User: How does this 73-residue minibinder sit on its target, a PEP-utilising enzyme mobile domain-containing protein?

Starting design: NVPGFDREAAAAEAIGIVLRMEADGADVDEAERLAIRAVMAASDGDARRYYRLLRRLRRVYERSLRRHPRRRQ

Target: MPRQKIILKGIRASYGLVEGKVVVIRTIKEFSKMKNGRILVAPITSPPWILVMRKAIAIVTDKGGMLSHPAIVCREFGIPAVVGTQNATRLLKDGMYIIVDGNQGKIYAKRQSSY

Predicted starting complex, target first:
Amino acid sequence: MPRQKIILKGIRASYGLVEGKVVVIRTIKEFSKMKNGRILVAPITSPPWILVMRKAIAIVTDKGGMLSHPAIVCREFGIPAVVGTQNATRLLKDGMYIIVDGNQGKIYAKRQSSY
Amino acid sequence: NVPGFDREAAAAEAIGIVLRMEADGADVDEAERLAIRAVMAASDGDARRYYRLLRRLRRVYERSLRRHPRRRQ
Repeated sequence: MPRQKIILKGIRASYGLVEGKVVVIRTIKEFSKMKNGRILVAPITSPPWILVMRKAIAIVTDKGGMLSHPAIVCREFGIPAVVGTQNATRLLKDGMYIIVDGNQGKIYAKRQSSY
Repeated sequence: NVPGFDREAAAAEAIGIVLRMEADGADVDEAERLAIRAVMAASDGDARRYYRLLRRLRRVYERSLRRHPRRRQ
């Protein structure tokens, strides 16, 4: 299954296994960066963040627990989520291709080859 | 801080319009761009800019109702 290395661990907030391209959003000012079908990487989310969370195929946050806003909303929307990773917004960059394992609370890097 | 301008309620109003349009199957691109700007204005406590943006957002919503009538009352 994973031929890639685990790069982040967190709390399995919402079940599911998906892969895709990362968009890192740190503030409301960056919301326009979000596109449908991307993996949202954020420090934490709150009610205004629903504008971008609804577009995500997976959500990864630095902070939060099982009863945090991102965890509750992701379970409600059926979006795989790993929260409480501590430093996802530092380690992950826009355009990276990753695997989000919401079932085990793990993030794997997946190399995107241009050649 | 402006008396009577609730930043959280203002943000929720703008977001709710986008969510309602999306649930109705409408194209939300323009509404989303306006809502992001409205949420930023609300966060800044800029009530004048917020209401100007909200008026535009509501106009977009009303137009969408003529093309995509709500399925619910």

Advisor: It lays two helices against a helical patch of the target. From binder helix 1, I15 touches target P48 and L51, V18 touches L51, and L19 touches I50. From helix 2, A35 meets target L51, I36 meets F31, V39 meets I28 and L51, and M40 meets I28 and K29. Beside this largely hydrophobic patch, binder E22 forms a salt bridge with target R54, and binder E32 with R54 and K55. All structures and binding effects here are computed predictions rather than measurements.

User: Call the best design so far the reference, and make each mutation on it. Would the L19Q variant bind better or worse than the start?

Advisor: Worse, by prediction, so the start remains the reference. Binder L19 rests against target I50, and with glutamine there is no reliable pose. A polar amide is probably a poor partner for that hydrocarbon side chain.

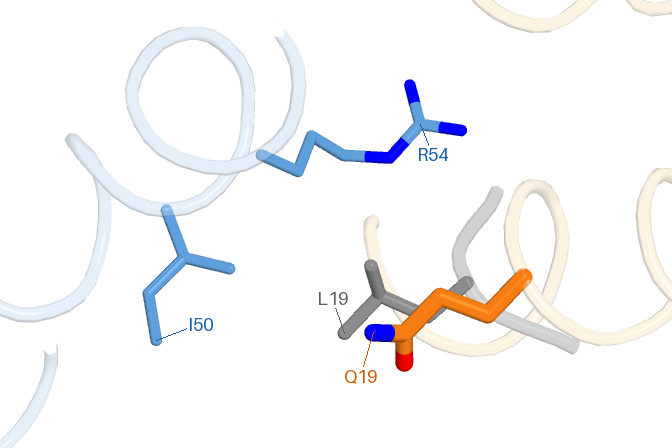
L19Q near target I50 and R54, with the old side chain gray, the new one orange and target residues blue. Each close-up shows one of several predicted models, with close polar atoms joined by dashes; only those that persist from model to model count as bonds in the text.

User: How would you characterise the impact of M40I on the bound state?

Advisor: The modelled bound state is stabilised, and this design becomes the reference. Binder I40 touches target I28 and K29 just as methionine does, while binder V39 loses its contact with I28. The contacts do not explain the gain, though a less flexible side chain may cost less to hold in place.

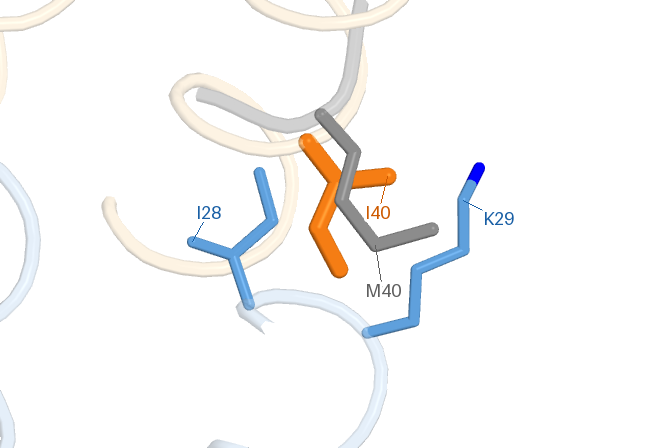
M40I beside target I28 and K29.

User: What does I15M do to binding?

Advisor: It greatly weakens predicted binding. Binder I15 sits against target P48 and L51, whereas the methionine design cannot be placed with confidence. Both residues are hydrophobic, which suggests that shape matters at this spot on helix 1.

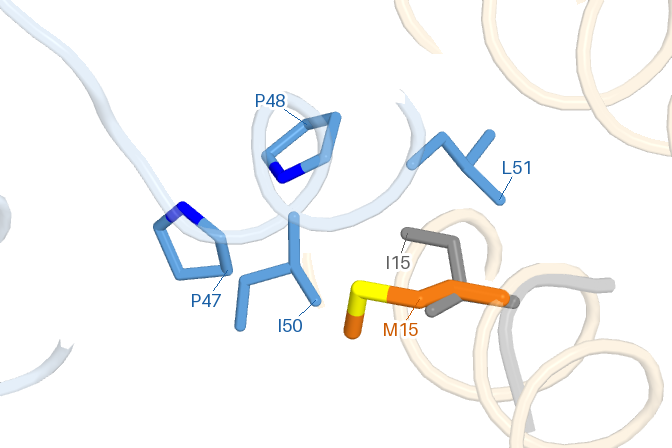
I15M with target P47, P48, I50 and L51.

User: Identify the impact of V39E on binding strength.

Advisor: Computed binding strength falls sharply. Binder V39 contacts target L51, but the glutamate touches P48 instead. The likely cost is a charge drawn out of water onto a nonpolar surface with nothing to balance it.

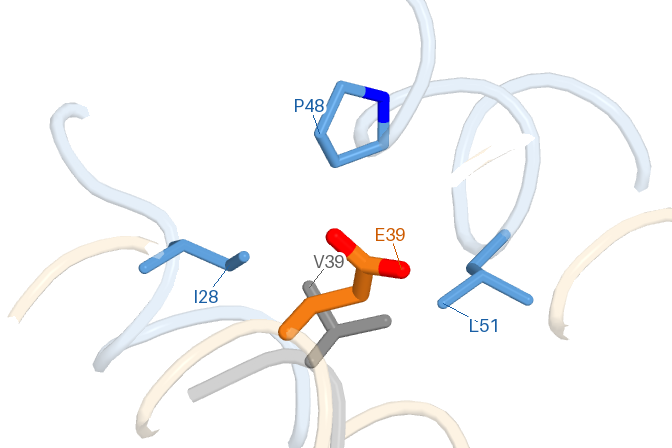
V39E among target I28, P48 and L51.

User: Is binding preserved, improved or reduced following I36V?

Advisor: Much reduced, in the prediction. Either side chain reaches from helix 2 to target F31, so no lost partner accounts for it. Valine is one carbon smaller and may fill the space less well.

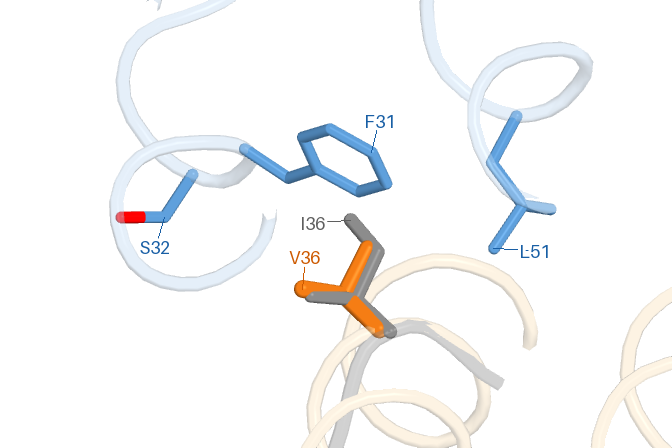
I36V facing target F31, S32 and L51.

User: Would I40W bind better or worse than the reference?

Advisor: It is predicted to bind worse, so I40 stays. Tryptophan keeps the contacts with target I28 and K29, and binder V39 regains I28. That leaves the loss unexplained, although the broad ring may fit less comfortably than isoleucine.

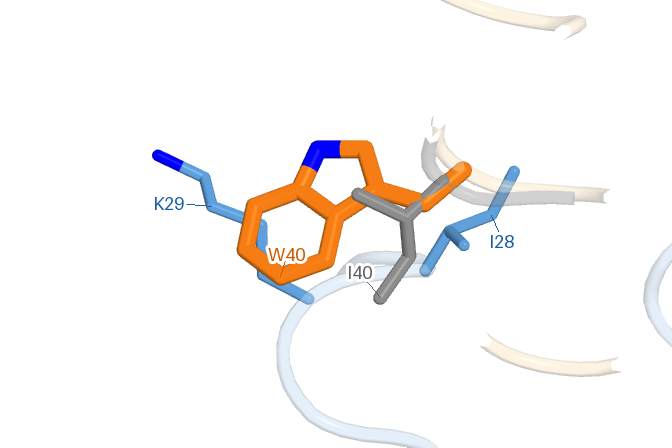
I40W next to target I28 and K29.

User: How does I36W affect the bound state?

Advisor: The computed bound state is strongly destabilised. Binder W36 keeps target F31, adds S32 and hydrogen-bonds to the backbone of I28, but binder E32 stops packing against target K55. Accommodating the bulky indole may disturb its neighbours, so extra contacts need not mean a better design.

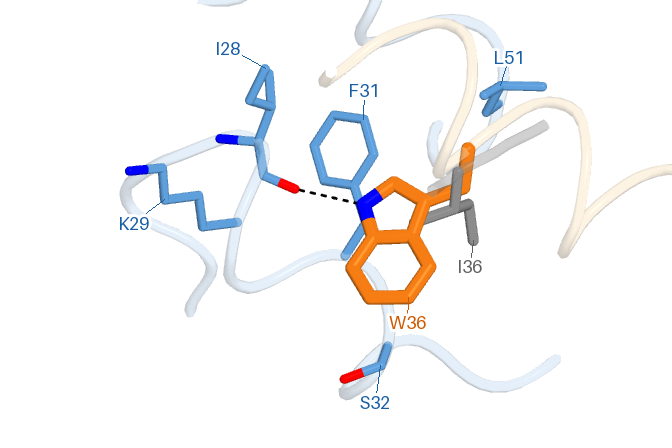
I36W with target I28, K29, F31, S32 and L51.

User: What does I36F do to binding?

Advisor: It strengthens predicted binding, and F36 joins I40 in the reference. Where isoleucine touches only target F31, phenylalanine also reaches S32, L51 and V52. Its flat ring seems large enough to span this mostly hydrophobic surface without the bulk of tryptophan.

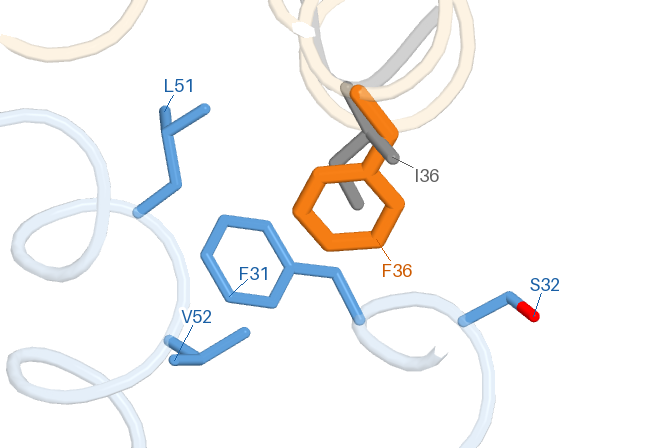
I36F facing target F31, S32, L51 and V52.

User: Identify the impact of F36N on binding strength.

Advisor: Predicted strength drops steeply. The binder's ring lies against target F31, S32, L51 and V52, and asparagine yields no dependable pose. A short, polar side chain presumably cannot replace that broad nonpolar contact.

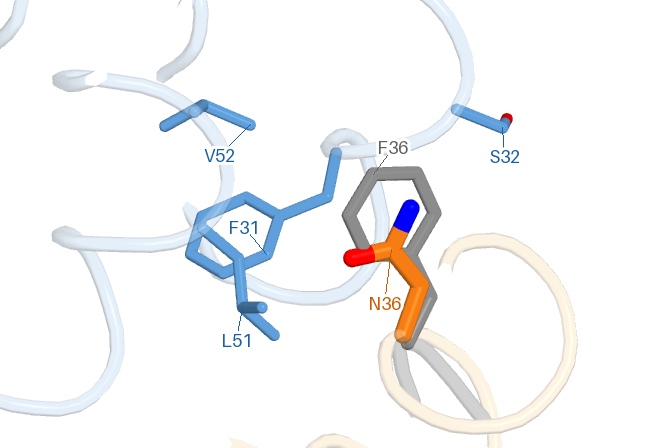
F36N with target F31, S32, L51 and V52.

User: Is binding preserved, improved or reduced following E22G?

Advisor: Heavily reduced, as modelled. Binder E22 lies along target R54 and pairs with its charge, while the glycine design has no trustworthy placement. Glycine cannot form that salt bridge, and its flexibility may also loosen helix 1.

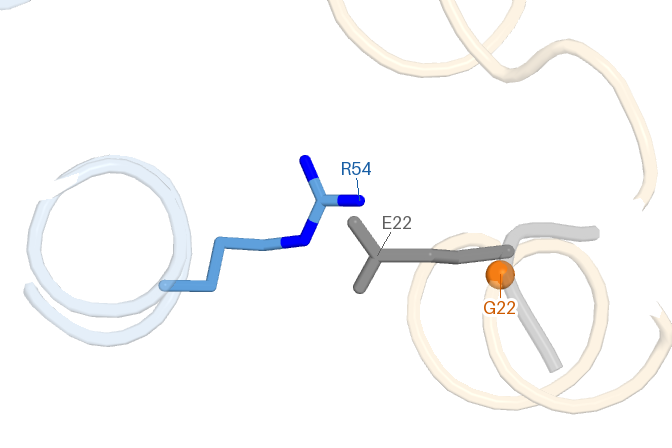
E22G beside target R54.

User: Would E22Y bind better or worse than the reference?

Advisor: Far worse, by prediction. Tyrosine still touches target R54, but the salt bridge is gone and the pose shifts. Binder L19 moves from target I50 to L51, and binder V39 picks up I28. Binder E32 and A35 lose their packing against target K55 and L51, respectively. Taken with E22G, this suggests that the negative charge helps hold the binder in position.

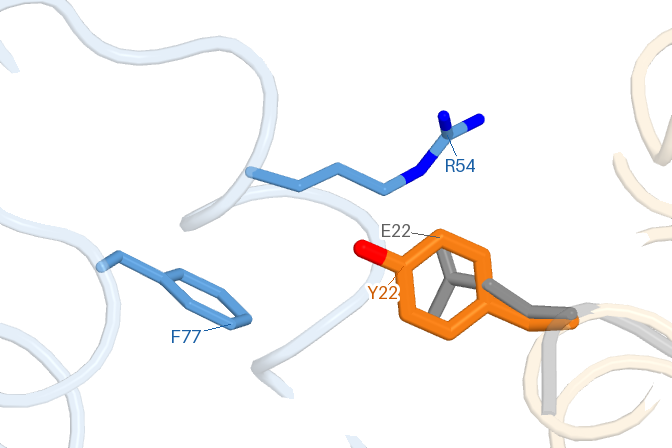
E22Y with target R54 and F77, the old binder overlaid on the new pose.

User: How would you characterise the impact of I15L on the bound state?

Advisor: The modelled complex is greatly destabilised. Binder I15 touches target P48 and L51, whereas leucine touches I50 and L51. Since the two are isomers, branching is the likely issue: isoleucine forks next to the backbone, which may suit the contact with P48.

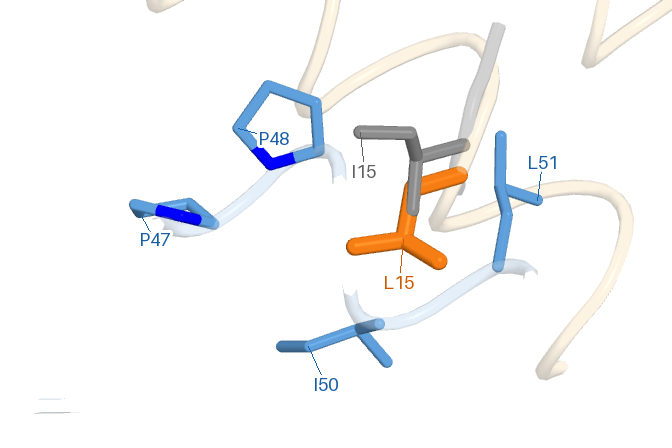
I15L among target P47, P48, I50 and L51.

User: What does I15V do to binding?

Advisor: It strengthens computed binding, so the reference now carries V15, F36 and I40. Valine keeps target P48 and L51 and adds I50, and binder A11 now reaches P48 too. It branches like isoleucine but is shorter, perhaps letting helix 1 settle closer.

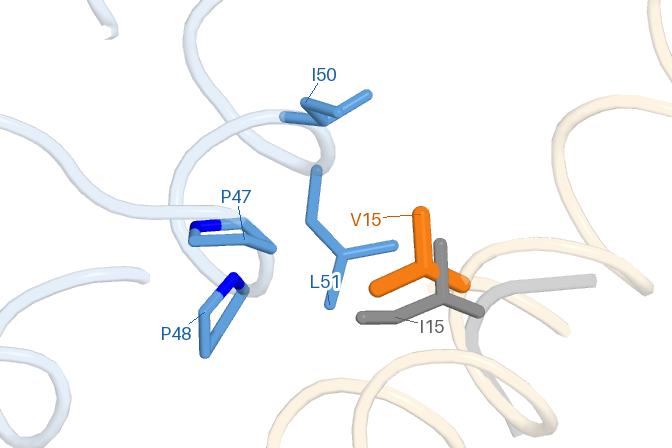
I15V among target P47, P48, I50 and L51.

User: Identify the impact of A11G on binding strength.

Advisor: Predicted strength is about the same, and the reference keeps A11. Glycine gives up the contact with target P48 and finds no lasting replacement, while binder D44 gains a salt bridge with target K29. Either the alanine's methyl group contributes little or the new bridge offsets its loss.

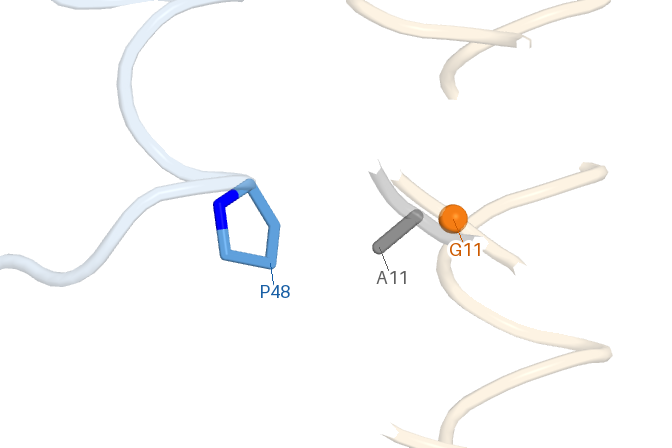
A11G near target P48.

User: Is binding preserved, improved or reduced following E32G?

Advisor: It is expected to be greatly reduced. Binder E32 forms salt bridges with target R54 and K55 and also packs against K55. With glycine, no convincing pose emerges. Lost charge pairing is a plausible cause, possibly along with a less stable helix 2.

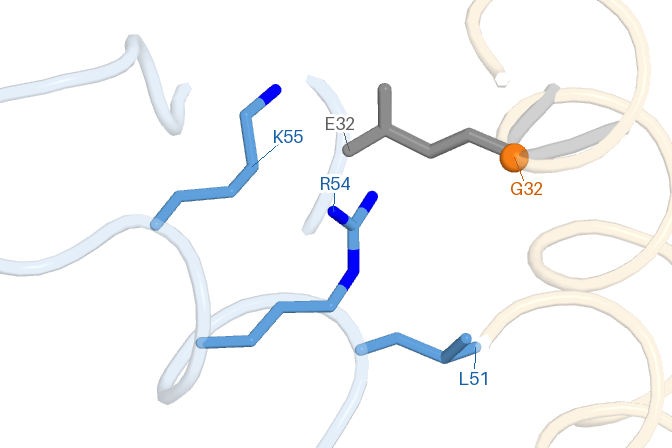
E32G with target L51, R54 and K55, the variant overlaid on the earlier design's pose.

User: How does F36E affect the bound state?

Advisor: The predicted bound state is severely destabilised. Glutamate keeps target F31 but loses S32, L51 and V52. Packing also disappears between binder E32 and target K55, and between binder V39 and target F31. Binder E22 gains packing against target R54 and binder D44 a salt bridge with K29, apparently too little to pay for a charge where the ring belongs.

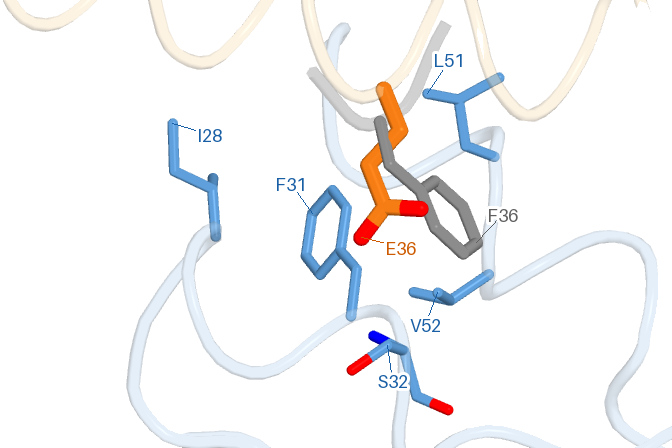
F36E with target I28, F31, S32, L51 and V52.

User: What does A35V do to binding?

Advisor: It weakens modelled binding by a wide margin. Binder A35 sits against target L51, and the valine design cannot be placed reliably. There may be room for only a methyl group, and valine also favors helices less than alanine does.

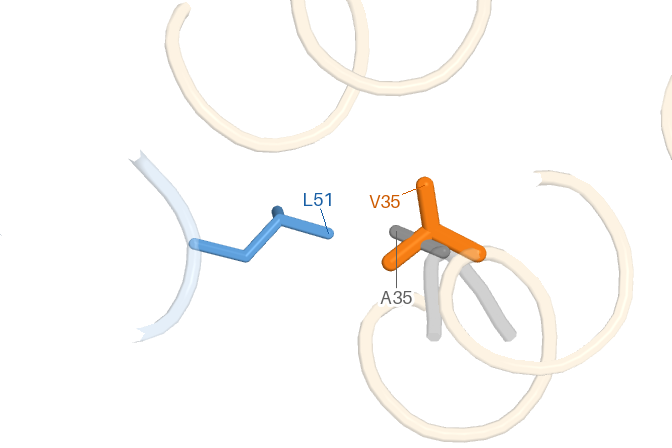
A35V beside target L51.

User: Identify the impact of V15F on binding strength.

Advisor: Computed strength decreases greatly. Binder V15 nestles among target P48, I50 and L51, and phenylalanine leaves the pose uncertain. The ring is probably too large for a site where methionine and leucine also fare badly.

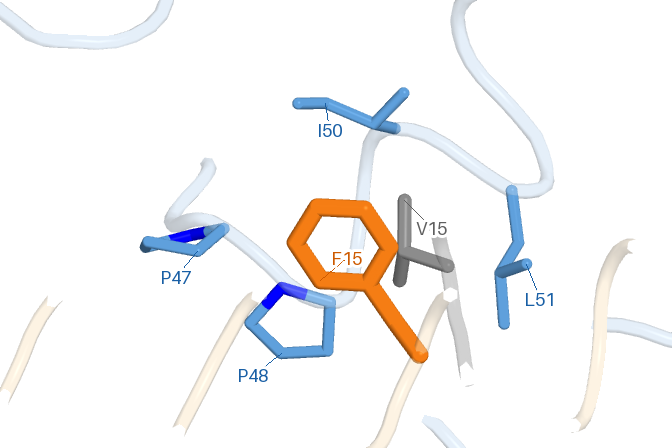
V15F with target P47, P48, I50 and L51.

User: Is binding preserved, improved or reduced following F36V?

Advisor: Sharply reduced, in the prediction. Valine retains target F31 but not S32, L51 or V52, and binder V39 loses its own contact with F31. As with I36V, being hydrophobic seems insufficient without the reach.

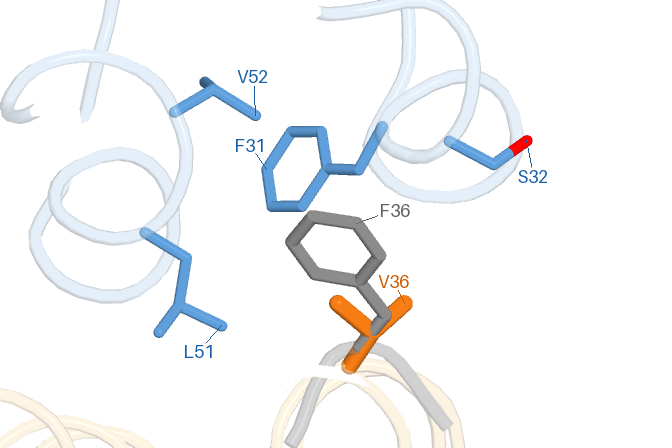
F36V facing target F31, S32, L51 and V52.

User: Which design is best overall?

Advisor: The one combining I15V, I36F and M40I, which is predicted to bind far better than the start and has a confidently modelled interface.

Its sequence: NVPGFDREAAAAEAVGIVLRMEADGADVDEAERLAFRAVIAASDGDARRYYRLLRRLRRVYERSLRRHPRRRQ

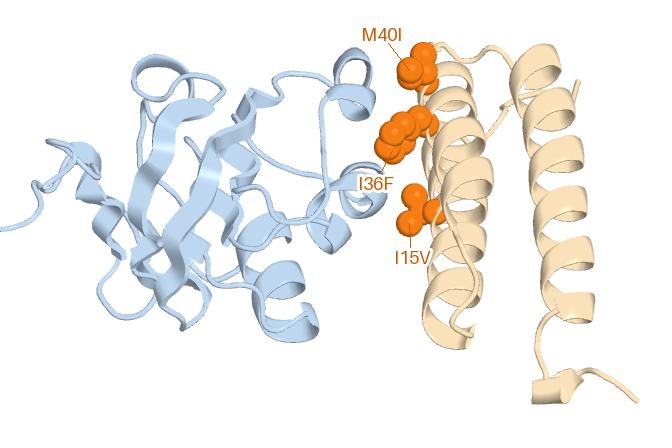
The whole final complex, with the target pale blue, the binder pale orange and the side chains that differ from the start as orange spheres.

User: What does this target want from a binder?

Advisor: The predictions favor closely fitted hydrophobic side chains around target L51, with acidic ones alongside. Binder position 36 does best with phenylalanine, spanning target F31, S32, L51 and V52; the smaller, polar, charged and larger alternatives tried all do worse. Position 15 favors compact, branched valine against target P48, I50 and L51, with isoleucine next and leucine, methionine and phenylalanine far behind. Position 40 favors isoleucine over methionine or tryptophan against target I28 and K29.

They also favor keeping binder A35 small, L19 and V39 nonpolar, and E22 and E32 as partners for target R54 and K55. Binder A11 appears less important. The things to avoid are polar or charged groups on the hydrophobic patch, extra bulk at positions 15 and 35, and the loss of either glutamate's salt bridges.